# Designing an antibody Fv against Dtur_1444

The target is the putative regulatory protein Dtur_1444 from Dictyoglomus turgidum.

Target sequence: MKLINIGFGNMVVSSRIVAIISPDSAPIKRFLSDAKTRNELIDATYGRKTRAVLVLDSGHIVLSALHPETIAARIEGGDKEEESS

Starting Fv, numbered sequentially along VH and along VL: VH: EVQLVESGGGLVQPGGSLRLSCAASGFTISDYRIHWVRQAPGKGLEWVASIYLPKGYTSYADSVKGRFTISADTSKNTAYLQMNSLRAEDTAVYYCARGSEETGDDDVFAYWGQGTLVTVSS VL: DIQMTQSPSSLSASVGDRVTITCRASQSIYDDLAWYQQKPGKAPKLLIYSASSLLSGVPSRFSGSRSGTDFTLTISSLQPEDFATYYCQQTVSEPLTFGQGTKVEIK

In silico complex, binder last:
Amino acid sequence: MKLINIGFGNMVVSSRIVAIISPDSAPIKRFLSDAKTRNELIDATYGRKTRAVLVLDSGHIVLSALHPETIAARIEGGDKEEESS
Amino acid sequence: EVQLVESGGGLVQPGGSLRLSCAASGFTISDYRIHWVRQAPGKGLEWVASIYLPKGYTSYADSVKGRFTISADTSKNTAYLQMNSLRAEDTAVYYCARGSEETGDDDVFAYWGQGTLVTVSS
Amino acid sequence: DIQMTQSPSSLSASVGDRVTITCRASQSIYDDLAWYQQKPGKAPKLLIYSASSLLSGVPSRFSGSRSGTDFTLTISSLQPEDFATYYCQQTVSEPLTFGQGTKVEIK
Repeated sequence: MKLINIGFGNMVVSSRIVAIISPDSAPIKRFLSDAKTRNELIDATYGRKTRAVLVLDSGHIVLSALHPETIAARIEGGDKEEESS
Repeated sequence: EVQLVESGGGLVQPGGSLRLSCAASGFTISDYRIHWVRQAPGKGLEWVASIYLPKGYTSYADSVKGRFTISADTSKNTAYLQMNSLRAEDTAVYYCARGSEETGDDDVFAYWGQGTLVTVSS
Repeated sequence: DIQMTQSPSSLSASVGDRVTITCRASQSIYDDLAWYQQKPGKAPKLLIYSASSLLSGVPSRFSGSRSGTDFTLTISSLQPEDFATYYCQQTVSEPLTFGQGTKVEIK
């Protein structure tokens, strides 16, 4: 089991991530709204700009202020940074 | 109307202490990230510290770590910067700043106070 | 830490001139860049966010663009109220860092 930091010390189990998506499209906005109405949206941005949308195999959605490329690098090679604000 | 008003600046000797206040109106600071940004006379802008009040998360520039503490009193809708072990290079106008809903980014400073001058001199 | 390098450090221009200011990041910051205007004795004023998005209420003569790690602020026709110092700021990661500023002076 590998935990990765997705910002501000928040951790996700890397093998549970199904997709890492950019938040920039209307279909994604509806997807996030649907998850919020089901209490399945987790906001880990700490008020910073949402840069990545993590889809978990549980159906939960996690918002991160880290760019998708940063999260992908942490999944592949391990964390080099403690946290990004 | 969103407003930020800094106070508490003044003349202090090296090694001294000073506490700055950032009084907020038109919004509730407990929902936001508040930043301190400083500008030495005739120089550029330098980010100093931030506090994300919903979680109490704080961060600091390396130049002030261990000497400065950012805090807030939500009952007074006011943020603070406690400055200890002051040095001549801390001489600056100190601004507090906040993001806006339009930008969706708390690290983009849409609202600024007018600043308070801190002078560290013998 | 991400270094932001502005050029030029100052320039002289006349009313009506097209003015271009450049900001270079020491590493990729995507579009996470803001531009500020500051007049003497005043707090900075936000003009541009996300590299190219114009803040509501800012005149349309201001625009921003990106090419890789190079960012440009353009004033299409300089007005008397535009004589000021301009700063870029990266917003991707802490420590948040600014360029050293570009002073635009009347010729």

Every structure and effect described here comes from computer prediction, and none has been measured.

1. Combining VH Tyr52→Asp with VL Glu94→Gln gives a large predicted loss. In the starting design, VH Tyr52 in CDR-H2 rests against target Tyr46 and Gly47, and VL Glu94 in CDR-L3 touches target Ser85. Aspartate replaces a broad ring with a small charged group, but the variant has no reliable pose to show which change matters. The starting design is the current lead.

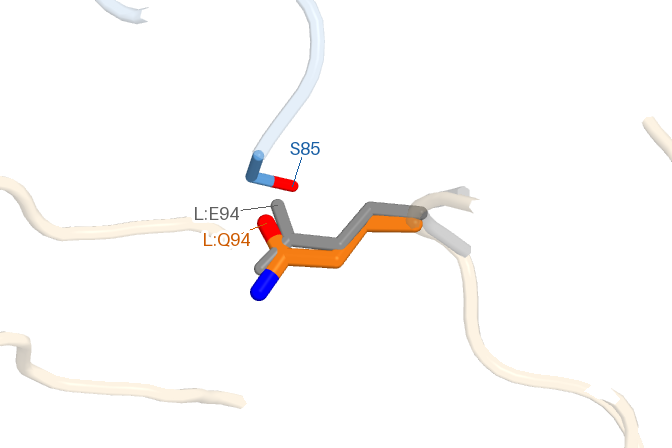
VL Glu94→Gln near target Ser85, overlaid on the earlier pose, with old side chains gray, new ones orange and target residues blue in all close-ups. Only one of the repeated predictions is pictured each time, with dashes for its possible hydrogen bonds; a bond that most other predictions lack is treated as absent in the text.

2. VL Asp32→Gln and VL Glu94→Lys are expected to reduce affinity sharply. VL Asp32 in CDR-L1 forms salt bridges with target Lys49 and Arg51 and hydrogen-bonds to target His67. The new pose is uncertain, but removing an acid and adding a base plausibly suits this positive surface poorly.

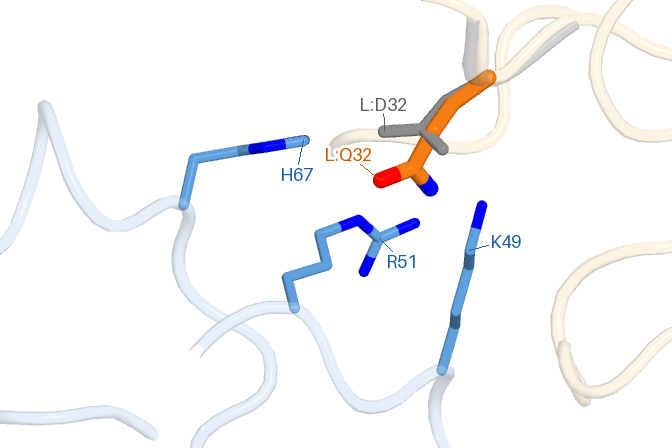
VL Asp32→Gln overlaid on the earlier pose, with target Lys49, Arg51 and His67.

3. For VH Tyr52→Met with VL Thr91→Trp, the predicted effect is strongly negative. The backbone of VL Thr91 in CDR-L3 hydrogen-bonds to target Arg48 and Arg51. A bulky tryptophan might displace that backbone, while methionine lacks tyrosine's flat face. Without a dependable pose, both explanations remain conjecture.

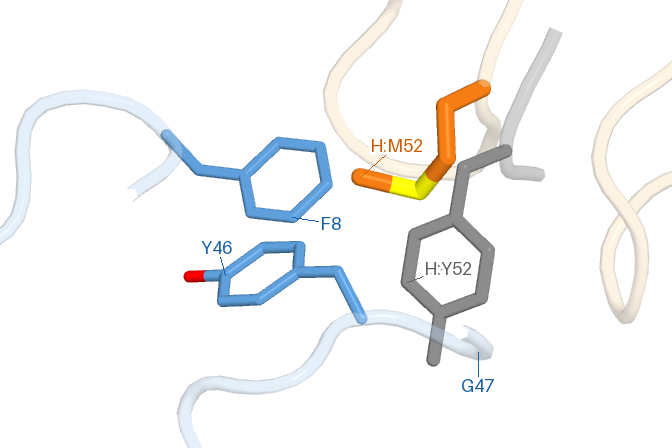
VH Tyr52→Met with target Phe8, Tyr46 and Gly47.

4. VH Arg33→Thr together with VL Asp32→Lys is expected to hurt badly. VH Arg33 in CDR-H1 hydrogen-bonds to the backbone of target Tyr46, which threonine is probably too short to reach. Lysine would bring positive charge beside target Lys49 and Arg51. No clear binding mode emerges to test either idea.

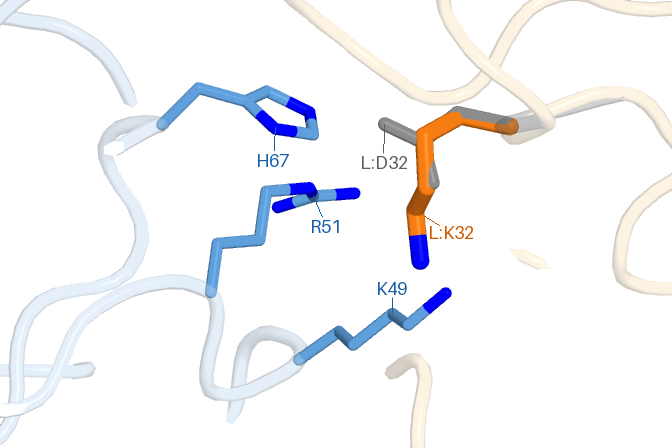
VL Asp32→Lys overlaid on the earlier pose, with target Lys49, Arg51 and His67.

5. VH Tyr57→Ile and VL Tyr30→Phe leave predicted affinity about the same. In CDR-H2, isoleucine keeps the tyrosine's contact with target Tyr46 but loses target Phe8 and the hydrogen bond to target Glu83. In CDR-L1, phenylalanine still lies against target His67 and also reaches target Glu69, while VH Arg33 picks up target Arg48. These exchanges may cancel, and the starting design remains the current lead.

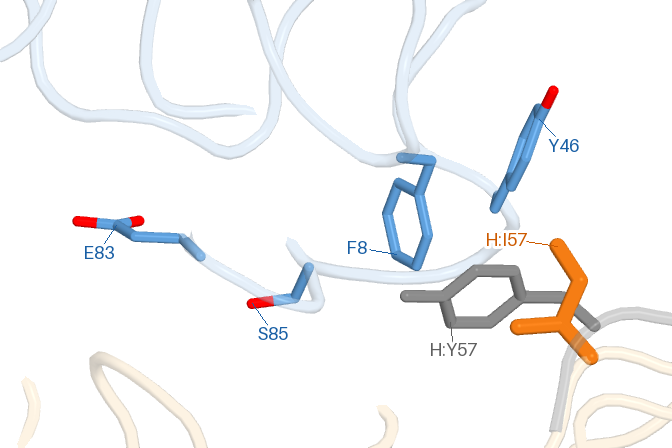
VH Tyr57→Ile with target Phe8, Tyr46, Glu83 and Ser85.

6. A large predicted loss follows VH Asp105→Ser with VL Ser93→Ile. VH Asp105 in CDR-H3 lies against target Lys49 and forms a salt bridge with target Arg51, whereas VL Ser93 only grazes target Arg48. Serine cannot supply that charge, which is a plausible cause, although the pose is unresolved and the changes are not separated.

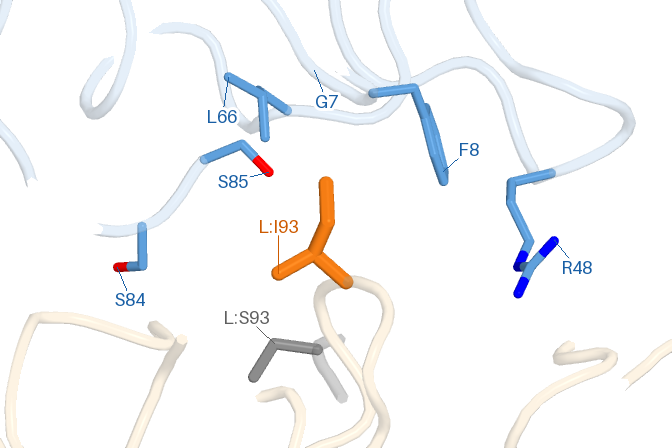
VL Ser93→Ile with nearby target residues, including Phe8, Arg48 and Leu66.

7. VH Tyr52→Val plus VH Asp107→Gly is expected to reduce affinity. Valine touches target Tyr46 but no longer Gly47, and glycine gives up the CDR-H3 salt bridge to target Arg48. The backbone hydrogen bond from VL Val92 to that arginine also disappears. New contacts elsewhere, including a hydrogen bond from VH Lys55 to target Tyr46, apparently do not compensate.

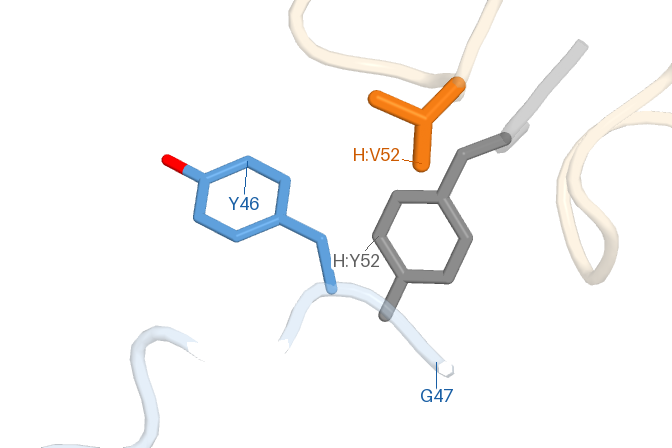
VH Tyr52→Val with target Tyr46 and Gly47.

8. With VH Tyr52→Met and VL Asp32→Asn, the predicted effect is strongly negative. Asparagine has nearly aspartate's shape but cannot form salt bridges with target Lys49 and Arg51. That suggests the charge matters, yet there is no trustworthy pose, and the same methionine also accompanies the large predicted loss in variant 3.

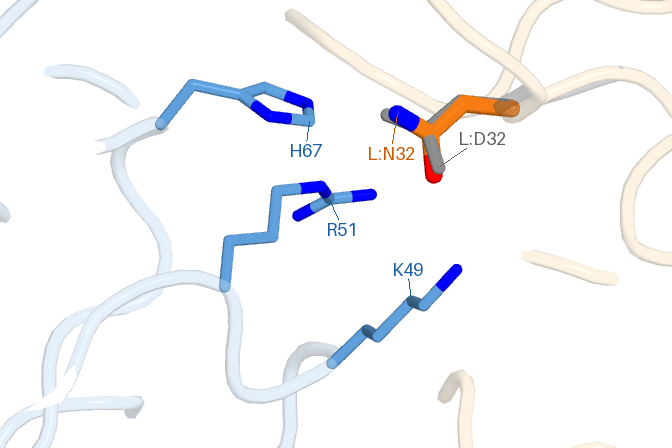
VL Asp32→Asn overlaid on the earlier pose, with target Lys49, Arg51 and His67.

9. VH Tyr52→Asn with VL Ser93→Tyr is predicted to be roughly neutral. The pose shifts: asparagine gives up target Tyr46 but hydrogen-bonds to the backbone of target Gly47, and VL Tyr93 only brushes target Arg48, as serine does. VH Lys55 trades target Tyr46 for a salt bridge to target Asp43, among other rearrangements. A ring at VH 52 thus seems dispensable when other contacts compensate. The current lead is unchanged.

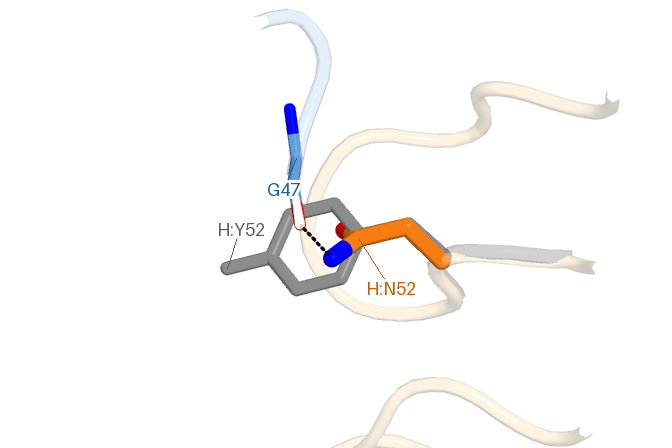
VH Tyr52→Asn with target Gly47, the old binder overlaid on the new pose.

10. The neighboring CDR-H3 changes VH Gly104→Ile and VH Asp105→Thr give a large predicted loss. The glycine lightly touches target Arg48 and Lys49, and a branched side chain could crowd them or restrict the loop. Threonine cannot keep the salt bridge to target Arg51. The pose is too uncertain to distinguish these causes.

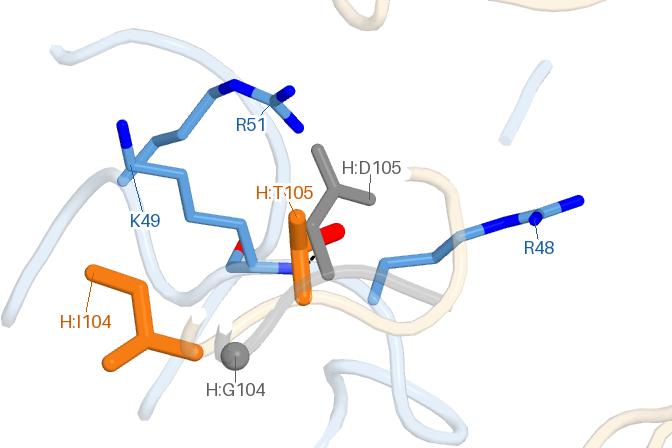
VH Gly104→Ile and VH Asp105→Thr with target Arg48, Lys49 and Arg51.

11. VH Ser59→Gln with VH Asp106→Thr gives a predicted gain. In CDR-H3, the aspartate simply rests against target Gly47, whereas threonine hydrogen-bonds to its backbone. A neutral hydroxyl may suit this spot better than a charge without a partner. In CDR-H2, glutamine just reaches target Ser85, where serine has no stable contact. VH Arg33 also settles against target Gly47 and Arg48, despite the arginines' like charges. Both changes enter the current lead.

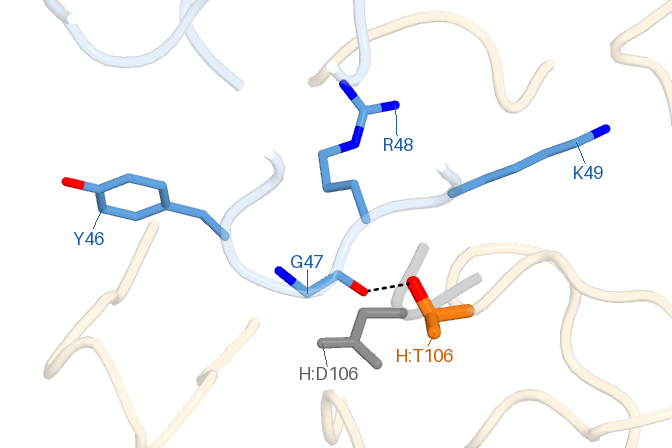
VH Asp106→Thr beside target Tyr46, Gly47, Arg48 and Lys49.

12. VH Asp105→Trp and VL Thr91→Ser are expected to reduce affinity greatly. Tryptophan still touches target Lys49 but loses the salt bridge to target Arg51. The serine backbone keeps its hydrogen bond to target Arg48 and loses the one to Arg51. Both changes therefore withdraw a partner from the same strand arginine, suggesting that it anchors the interface.

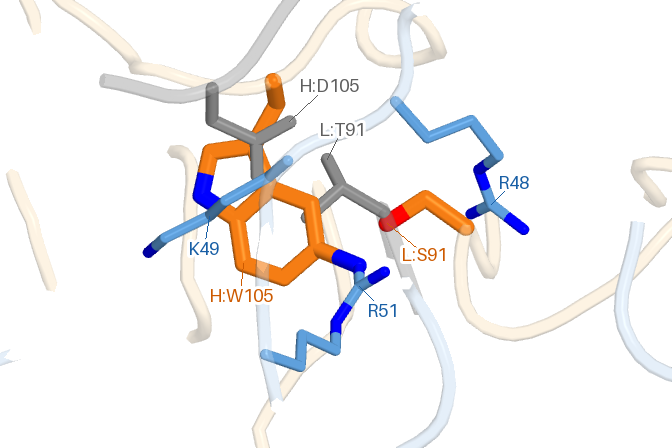
VL Thr91→Ser and VH Asp105→Trp with target Arg48, Lys49 and Arg51.

13. The predicted effect of VH Tyr57→Ser with VL Tyr30→Gln is negative. Serine keeps target Tyr46 but loses target Phe8. In the current lead, VL Tyr30 lies against target His67 and Glu69 and hydrogen-bonds to target Thr70; glutamine retains His67 and hydrogen-bonds to Glu69 instead. VH Thr106 also loses its bond to target Gly47. Comparison with variant 5 suggests that hydrophobic bulk matters at one or both positions.

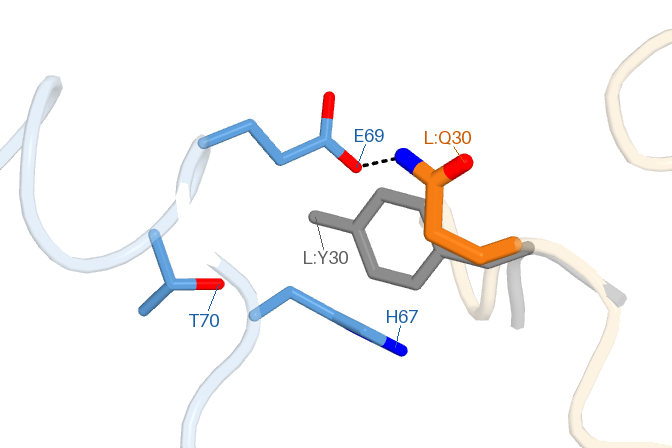
VL Tyr30→Gln with target His67, Glu69 and Thr70.

14. VH Lys55→Gly and VL Glu94→Tyr are expected to enhance affinity. Glycine abandons the lysine's CDR-H2 contact with target Tyr46. Where glutamate only skims target Ser85, tyrosine lies against target Arg48, while VH Arg33 moves off that like-charged residue and target Gly47. The new packing may help, as may added freedom in the CDR-H2 turn. Both changes join the current lead.

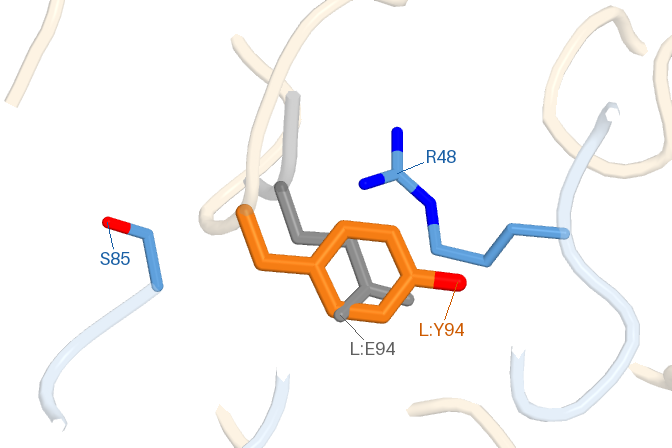
VL Glu94→Tyr with target Arg48 and Ser85.

15. VH Thr28→Ser with VL Tyr94→Ile is expected to help. Neither residue at VH 28, in CDR-H1, has a lasting target contact. Isoleucine, like tyrosine, rests against target Arg48, and VH Arg33 regains target Gly47 and Arg48. The smaller hydrophobic side chain may leave room for this, though the contacts do not settle the cause. This variant becomes the current lead.

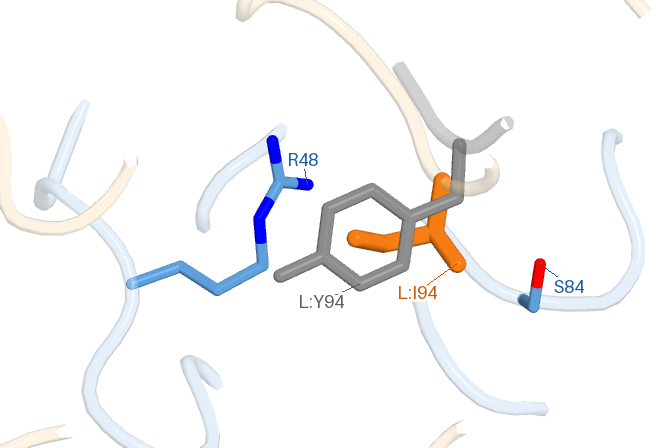
VL Tyr94→Ile with target Arg48 and Ser84.

16. VL Tyr30→Asp with VL Val92→Ile brings a large predicted loss. Aspartate keeps target His67 but loses target Glu69 and Thr70, and its charge may be repelled by the glutamate. Isoleucine preserves the backbone hydrogen bond to target Arg48 and adds contact with target Arg51. VL Asp32 gains a salt bridge to target Lys49 but loses its hydrogen bond to target His67. The added contacts apparently cannot offset those lost.

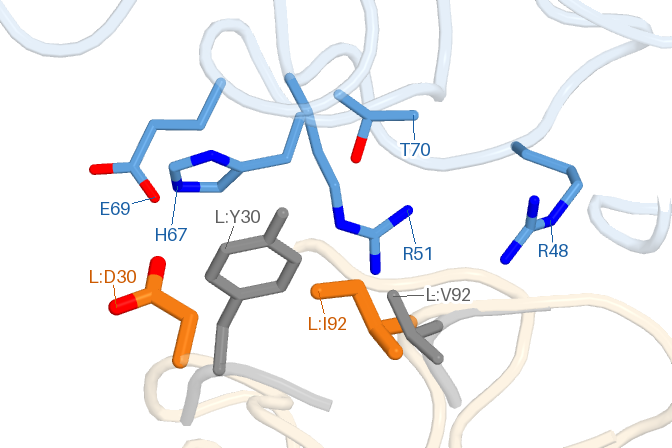
VL Val92→Ile and VL Tyr30→Asp with target Arg48, Arg51, His67, Glu69 and Thr70.

The best design overall is variant 15, with a confidently modelled interface and a large predicted gain over the start. It carries VH Thr28→Ser, Lys55→Gly, Ser59→Gln and Asp106→Thr, plus VL Glu94→Ile.

Final sequence: VH: EVQLVESGGGLVQPGGSLRLSCAASGFSISDYRIHWVRQAPGKGLEWVASIYLPGGYTQYADSVKGRFTISADTSKNTAYLQMNSLRAEDTAVYYCARGSEETGDTDVFAYWGQGTLVTVSS VL: DIQMTQSPSSLSASVGDRVTITCRASQSIYDDLAWYQQKPGKAPKLLIYSASSLLSGVPSRFSGSRSGTDFTLTISSLQPEDFATYYCQQTVSIPLTFGQGTKVEIK

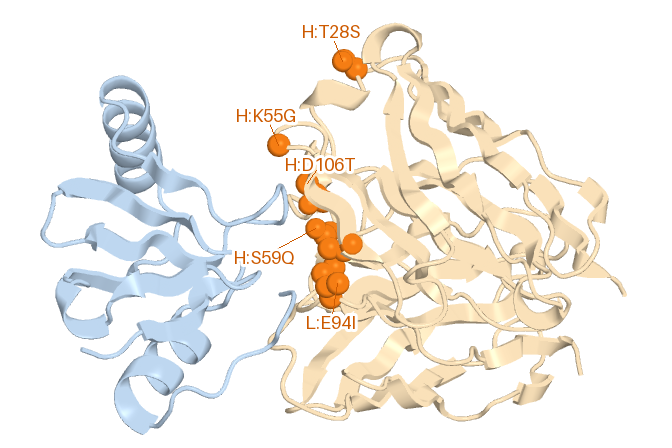
The whole final complex, with the target pale blue, the binder pale orange and side chains that differ from the start as orange spheres.

The predictions favor a binder that surrounds the target's Tyr46–Lys49 loop and the adjacent Arg51. Acids at VH 105 and VL 32 pair with target Arg51, another at VH 107 pairs with target Arg48, and the backbone of VL 91 and 92 adds hydrogen bonds. The target's backbone at Tyr46 and Gly47 takes hydrogen bonds from VH Arg33 and VH Thr106. Around this polar center, the predictions favor uncharged packing: isoleucine at VL 94 against target Arg48, an aromatic ring at VL 30 near target His67 and Glu69, and tyrosine or another hydrophobic residue at VH 57 against target Tyr46. VH Tyr52 covers target Tyr46 and Gly47, and VH Gln59 touches target Phe8.

Although no change is tested alone, the pattern argues against removing those three acids, replacing VL Thr91, or putting glutamine or aspartate at VL 30. At VH 52, asparagine is the only replacement tried that appears without a predicted loss.